Nanobody design against Peptidase M15A

The target is a bacterial Peptidase M15A, or possibly one domain of it: MKYFELHEFRCPCCGRADMQSPFLTQLDQAREWAGVAFHINSGFRCAHHNRAVGGKPGSSHTLGLAVDLKAIESGSRFHMIRGLLQAGFKRIGVDVKRGFLHVDADASKPQQVMWGY

The starting nanobody, with residues numbered sequentially along each chain: QVQLAESGGGLVQAGGSLRLSCAASGRTSSLYFMGWFRQAPGKERDFVAGIFLKDGVTYYADSVKGRFTITRDNYKNTLYLQMDSLKPEDTAVYYCKGLRPDRSIGRTLEVWGQGTLVTVSS

Modelled complex:
């Protein structure tokens, strides 16, 4: 990875970083095109940690297919979304109030969608 | 704020035992997880053992299962790690870690102690 180290994706309770390699390659490309830093708020989540933080069963974070990115500043958020779309991500959640983006490559879920929280 | 302070490290021969303590102080009611991590020289911090504070569920790294036991005294806000059948490869600085939500930005915040050195001689 050009822009990330694996430890940035670790589940904070157990240290596992069971991320899918194609997802990480795609995220690295998105970072390149966005031209702004991506700060990982949440990467891989083991099942129990996912439950402890209010995640739903089947969360793409438990499959190593998702990240939450810090996105407080509006201009940076715009460029991050642009880079994510350019890299071919098809699922983006936006939480303006809490200042983060969720992105995943979970092919089992609806594609070409963007949602709010 | 939450502060964590480790103690109980030292020098021990292989096959021996040590008990580490981690005292939590401050706004400890915000913690939902406490655990132990370790870092050998030149290596990354690795998970050792953890406990989720609401339901008491424990997790262990495979390398320590059956040898290490994590427990917590909720009244004293102290986390313990009993380390038995110690091996030279257990030599590391052991860190206590706590997790709390940052409700203002919807993420998990990590709190770390300063570390306590465990040296296991052969």
């Amino acid at each position: 990875m050009k822009y990330f180290e694996l430890h940035e994706f670790r589940c904070p309770c157990c240290g596992r970083a069971d991320m899918q390699s194609p997802f990480l390659t795609q995220l690295d490309q998105a970072r390149e095109w966005a031209g702004v830093a991506f700060h990982i708020n949440s990467g891989f989540r083991c099942a129990h940690h996912n439950r402890a933080v209010g995640g739903k069963p089947g969360s793409s974070h438990t499959l190593g297919l998702a990240v939450d990115l810090k996105a407080i500043e509006s201009g940076s958020r715009f460029h991050m979304i642009r880079g994510l779309l350019q890299a071919g991500f098809k699922r983006i959640g936006v939480d303006v109030k809490r200042g983060f983006l969720h992105v995943d490559a979970d092919a089992s879920k609806p594609q070409q969608v963007m949602w709010g929280y | 704020q939450v502060q964590l302070a480790e103690s109980g490290g030292g020098l021990v021969q292989a096959g021996g035992s040590l008990r580490l303590s981690c005292a939590a102080s401050g706004r400890t009611s915000s913690l939902y997880f406490m655990g132990w991590f370790r870092q050998a020289p030149g290596k990354e911090r690795d998970f050792v053992a953890g406990i989720f504070l609401k339901d008491g569920v424990t997790y262990y790294a495979d390398s320590v299962k059956g040898r290490f036991t994590i427990t917590r005294d909720n009244y004293k806000n102290t986390l313990y790690l009993q380390m038995d059948s110690l091996k030279p490869e257990d030599t590391a600085v052991y860190y206590c870690k706590g997790l709390r939500p940052d409700r203002s930005i919807g993420r998990t915040l990590e709190v770390w102690g300063q570390g306590t050195l465990v040296t296991v001689s052969s």

All structures and binding outcomes here are computed predictions, and none has been measured.

The first candidate is Lys97→Arg + Ser104→Val + Arg107→Tyr, and its predicted effect is strongly negative. In the starting binder's CDR3, Lys97 hydrogen-bonds to the backbone of target Pro12, Ser104 grazes target Arg98, and Arg107 rests against target Asn41. The mutant has no reliable modelled placement. The bulkier tip of arginine may not fit where lysine reaches the backbone, but any of the mutations could be responsible. The starting design remains the current lead.

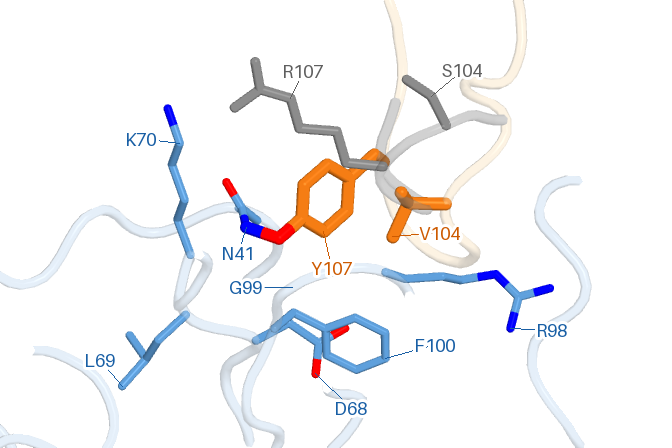
Arg107→Tyr and Ser104→Val near target Asn41, Arg98 and Phe100, with old side chains in gray, new ones in orange and target residues in blue. These views use one predicted model apiece and draw its polar contacts as dashes; the description keeps to bonds found in a majority of the models.

Tyr32→Phe + Phe33→Leu + Asp55→Asn is predicted to be deleterious. In CDR1, Tyr32 hydrogen-bonds to target His49 and lies along the helix carrying His49, Ala52 and Val53, while Phe33 covers target Cys13. Asp55, in CDR2, hydrogen-bonds to target His48. These conservative-looking mutations remove a hydroxyl, an aromatic ring and a charge at once. With no dependable model of the complex, their effects cannot be separated.

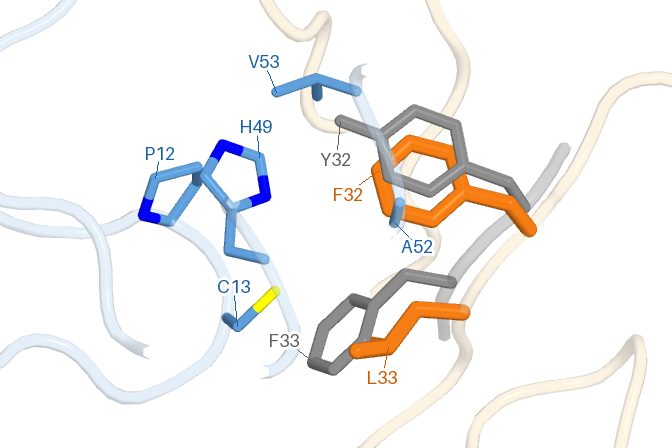
Tyr32→Phe and Phe33→Leu beside target Pro12, Cys13, His49, Ala52 and Val53.

With Phe52→Arg, the modelled interaction gets much weaker. The binder's Phe52, in CDR2, spans target Cys13 in a loop and target His48, His49 and Ala52 in the helix. Arginine yields no convincing binding arrangement, probably because a flexible, charged side chain is a poor substitute for a nonpolar ring in this enclosed spot.

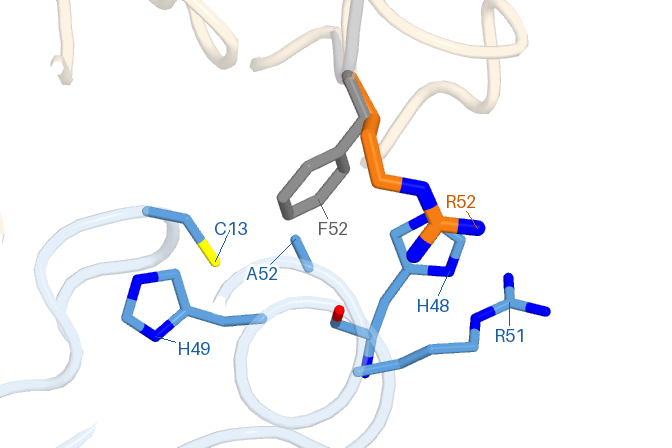
Phe52→Arg, laid onto the earlier design's pose, with target Cys13, His48, His49, Arg51 and Ala52.

Phe52→Met + Ile105→Val also ranks far worse, and its position on the target is uncertain. Methionine stays hydrophobic but lacks the flat face that Phe52 presents to the target's loop and helix. The binder's Ile105 only brushes target Arg98 and Phe100, so position 52 is the likelier cause, although the pair does not prove it.

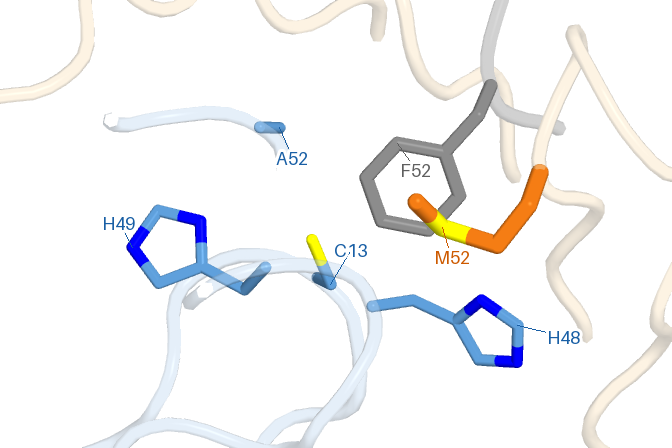
Phe52→Met among target Cys13, His48, His49 and Ala52.

For Val57→His + Arg107→Leu + Thr108→Asn, the predicted effect is strongly negative. In the current lead, Val57 touches target His48, Arg107 meets target Asn41, and Thr108 sits against target Pro12. Two small branched side chains become more polar, and a long charged one becomes hydrophobic. Any of these could spoil the fit, and the prediction settles on no placement that would tell them apart.

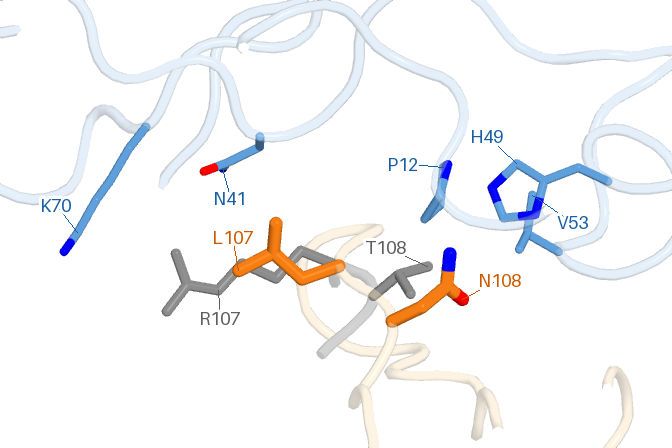
Thr108→Asn and Arg107→Leu near target Pro12, Asn41, His49, Val53 and Lys70.

Glu110→Met is predicted to be neutral. This CDR3 position lies against target Pro12 with either side chain, which suggests that the contact depends on the carbon chain and has little use for the negative charge. The current lead keeps Glu110.

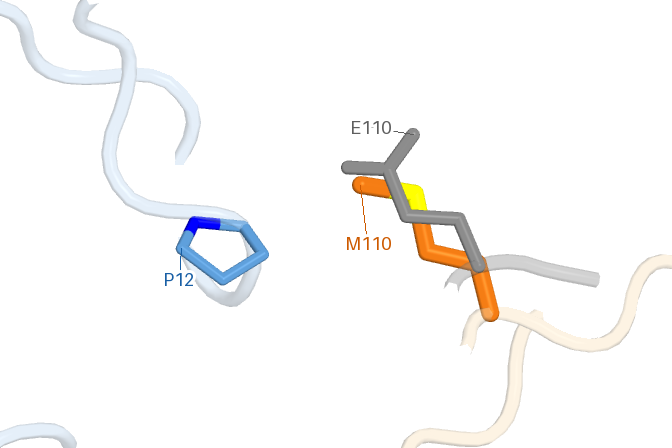
Glu110→Met next to target Pro12.

Phe33→Tyr is predicted to be beneficial. The binder's ring stays against target Cys13, and the new residue also hydrogen-bonds to that cysteine's backbone. The added hydroxyl appears to find a polar partner at no cost to the existing packing. This candidate becomes the current lead.

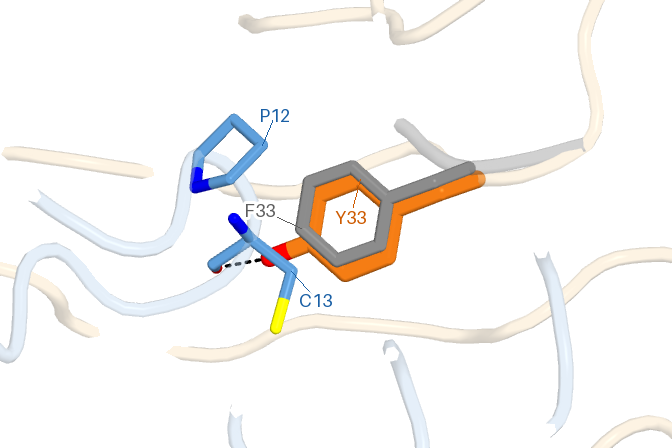
Phe33→Tyr beside target Pro12 and Cys13.

Tyr33→Glu + Ser104→Val makes the modelled interaction much weaker, and no trustworthy complex emerges. Glutamate removes the ring that covers target Cys13 and cannot normally donate a hydrogen bond as tyrosine does. That is a plausible cause, since the binder's Ser104 has only a glancing contact with target Arg98. However, Val104 also appears in the first candidate and cannot be cleared.

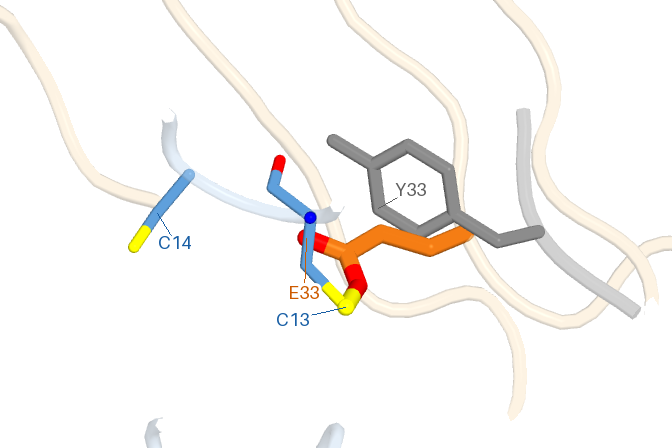
Tyr33→Glu near target Cys13 and Cys14.

The candidate Tyr32→Leu + Val57→Ile + Ser104→Leu ranks far worse than the current lead. Leucine at binder position 32 cannot make the hydrogen bond to target His49 and offers less surface to target Ala52 and Val53. The other mutations add bulk beside target His48 and Arg98. The binding geometry is unresolved, so the loss of Tyr32 is only a suspected cause.

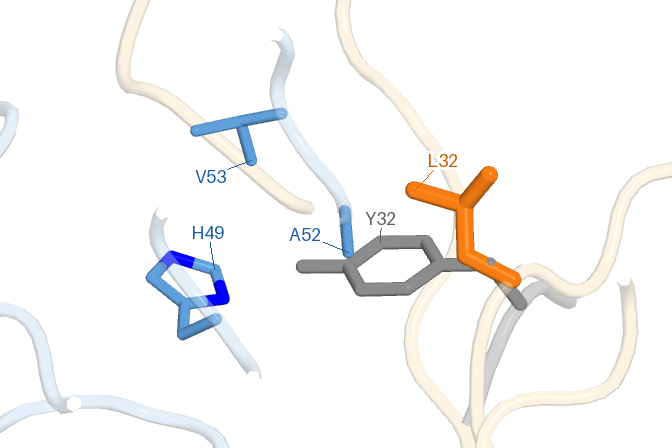
Tyr32→Leu alongside target His49, Ala52 and Val53.

Thr108→Val leaves the modelled interaction essentially unchanged. In the current lead, Thr108 touches target Pro12 and also hydrogen-bonds to target His49. Valine has nearly the same shape and keeps the proline contact while giving up the bond, so shape seems to matter more here than the hydroxyl. Thr108 is retained.

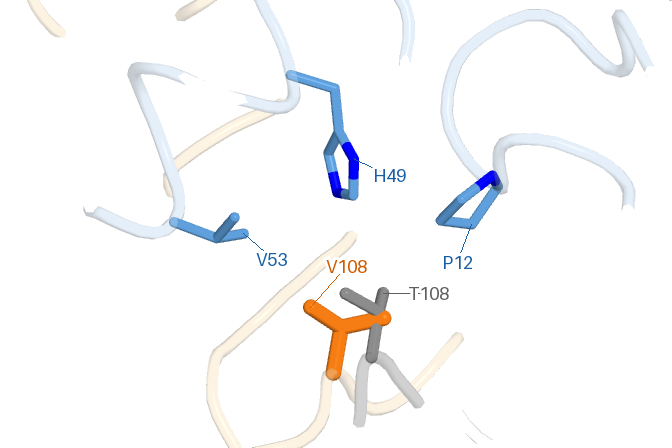
Thr108→Val with target Pro12, His49 and Val53.

The predicted effect of Phe52→Leu + Gly106→Ala is positive. Leu52 keeps only target His48 from the broad patch that phenylalanine covers. In CDR3, Ala106 reaches target Phe100, on a strand, where glycine has no steady contact. The binder's Tyr59 gains contact with target Cys13 but loses a hydrogen bond to target His48, and Val57 also loses touch with His48. The new methyl group may outweigh these losses, though neither mutation is tested alone. Both are carried into the current lead.

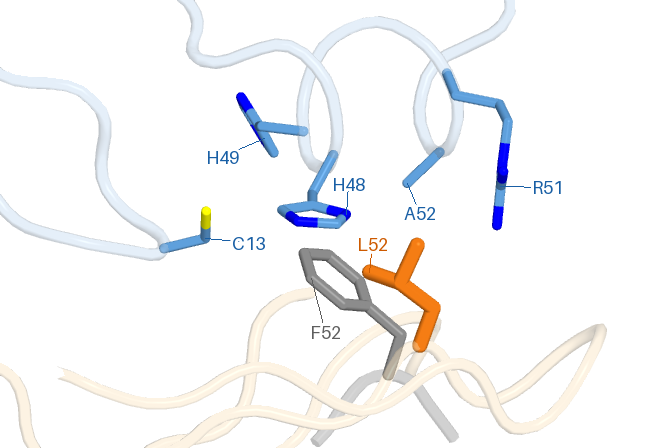
Phe52→Leu among target Cys13, His48, His49, Arg51 and Ala52.

Tyr59→Asn is predicted to be deleterious. Tyr59, in CDR2, lies against both Cys13 and His48 of the target, whereas the shorter asparagine reaches only His48. The binder's Leu52 picks up target Ala52, but this apparently does not make up for losing the ring beside the cysteine.

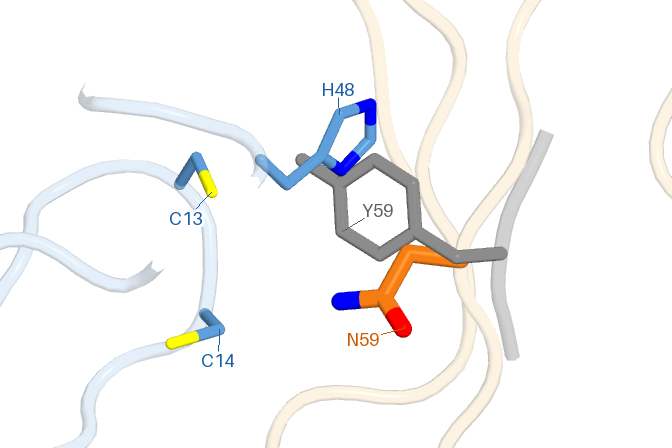
Tyr59→Asn near target Cys13, Cys14 and His48.

Arg107→Lys ranks about level with the current lead. Both side chains are long and positively charged, and both rest against target Asn41, so the guanidinium group does not seem essential. Arg107 stays.

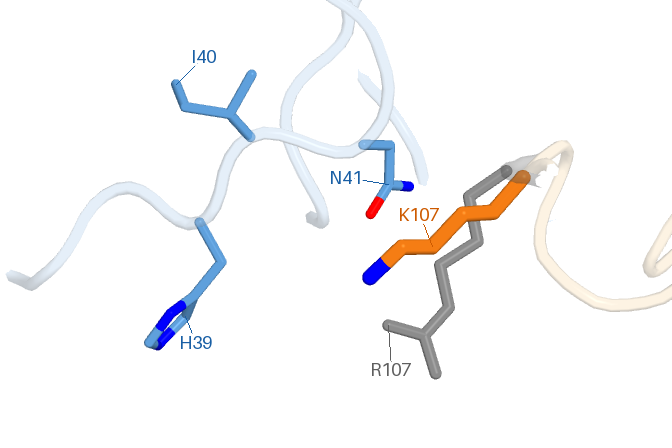
Arg107→Lys beside target His39, Ile40 and Asn41.

With Thr108→Tyr, the predicted effect is strongly negative. Thr108 contacts target Pro12 in the current lead, and tyrosine keeps that contact while extending to target His49. The binder's Glu110, however, loses its own contact with Pro12. The large ring probably crowds a space suited to threonine or valine and disturbs the neighbouring part of CDR3.

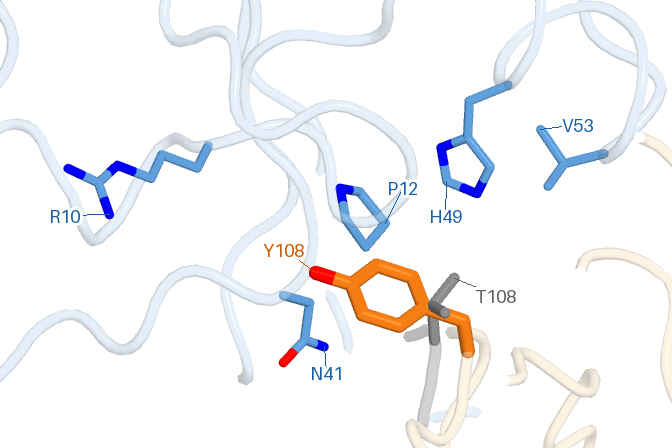
Thr108→Tyr with target Arg10, Pro12, Asn41, His49 and Val53.

Leu52→Phe + Tyr59→Phe + Pro101→Tyr makes the modelled interaction stronger. The restored Phe52 again spans target Cys13, His48, His49 and Ala52. Phe59 keeps target Cys13 but leaves His48, and Tyr101 in CDR3 reaches target Val53, where proline has no steady contact. Elsewhere in the binder, Val57 returns to target His48 and Thr108 regains its hydrogen bond to target His49, while Asp55 loses a salt bridge to target Arg51. Fuller coverage of the helix may explain the gain, but the credit belongs to the set, which is carried into the current lead.

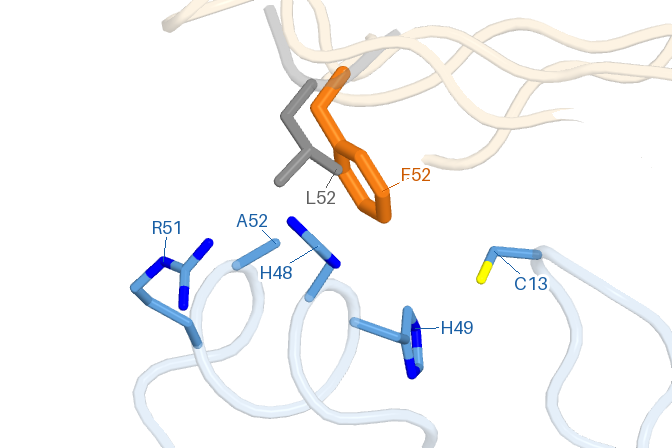
Leu52→Phe among target Cys13, His48, His49, Arg51 and Ala52.

Phe52→Thr + Thr108→Asn is predicted to be strongly deleterious, and the binder finds no well-defined placement. Threonine is probably too small to bridge target Cys13 and the helix as Phe52 does. Asparagine lacks the compact branched shape with which Thr108 fits against target Pro12 and His49. Either change, or both, could account for the result.

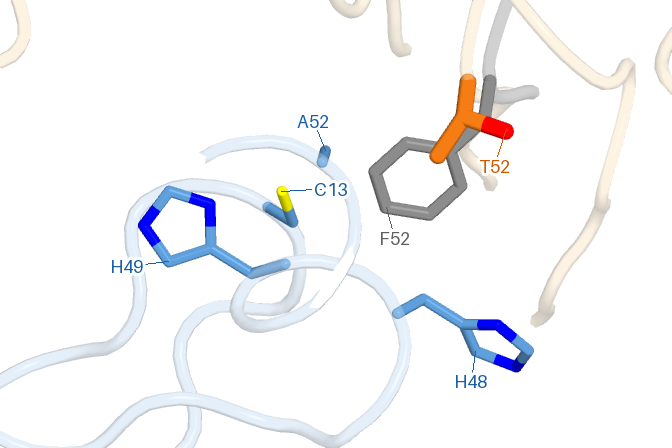
Phe52→Thr with target Cys13, His48, His49 and Ala52.

Tyr33→Phe + Phe59→Tyr + Thr108→Val ranks far worse. Phe33 still covers target Cys13 but loses the backbone hydrogen bond, and Val108 keeps target Pro12 but loses the bond to His49. Tyr59 shifts from target Cys13 to His48, to which it and the binder's Asp55 now hydrogen-bond. Since Val108 alone is neutral in an earlier lead, the weakened hold on Cys13 is the likelier explanation, though the mutations may interact. None is carried forward.

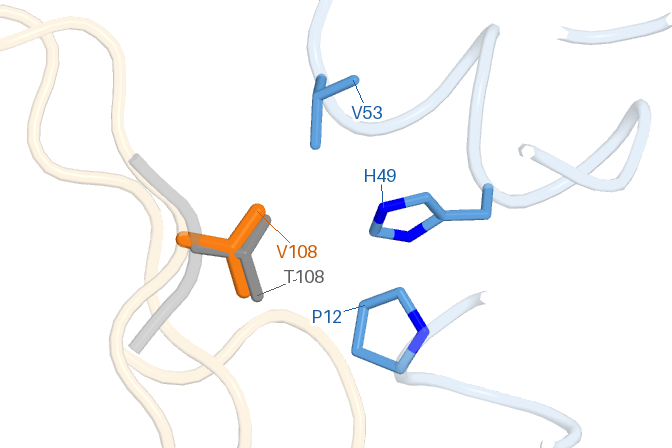
Thr108→Val near target Pro12, His49 and Val53.

The best design overall carries Phe33→Tyr + Tyr59→Phe + Pro101→Tyr + Gly106→Ala relative to the start. It ranks far better than the starting nanobody, and its interface is predicted with confidence.

Its sequence is: QVQLAESGGGLVQAGGSLRLSCAASGRTSSLYYMGWFRQAPGKERDFVAGIFLKDGVTFYADSVKGRFTITRDNYKNTLYLQMDSLKPEDTAVYYCKGLRYDRSIARTLEVWGQGTLVTVSS

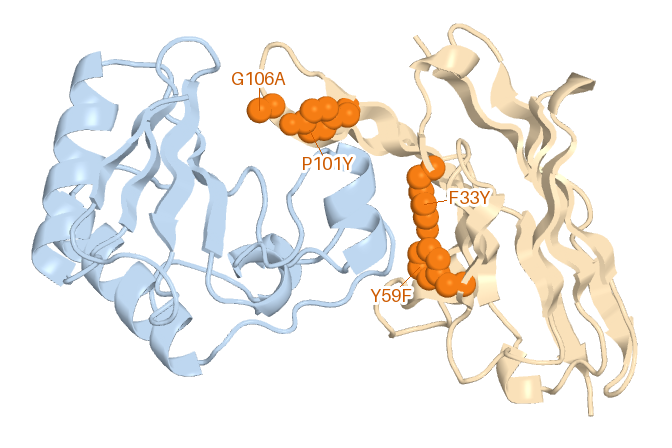
The whole final complex, with the target in pale blue, the binder in pale orange and the side chains that differ from the start as orange spheres.

The predictions favor a binder that surrounds the target's Pro12, Cys13 and Cys14 loop with aromatic and other nonpolar surfaces. Binder Tyr33, Phe47, Phe52, Phe59 and Leu99 gather around Cys13, and the framework's Phe37 and Phe47 cover Cys14. Tyr33 and Lys97 add hydrogen bonds to the loop's backbone, and Glu44 forms a salt bridge with target Arg10. Tyrosine at position 33 is the one improvement shown by a single mutation, and position 59 appears to want an aromatic ring.

Along the target's helix from His48 to Val53, the favored design uses Tyr32, Phe52, Val57 and Tyr101. Position 52 seems to need a sizeable hydrophobic side chain, with phenylalanine covering the most and leucine workable alongside Ala106. Position 108 suits a small branched residue such as threonine or valine. Toward the edge, Ala106 meets target Arg98 and Phe100, position 107 accepts arginine or lysine beside target Asn41, and position 110 accepts glutamate or methionine.

The clearest things to avoid, according to the predictions, are arginine at binder position 52, asparagine at 59 and tyrosine at 108. Replacing Tyr32 or Lys97, enlarging Ser104, or introducing Glu33, Met52, Thr52 or Asn108 also calls for caution, although these changes appear only in combinations that rank worse.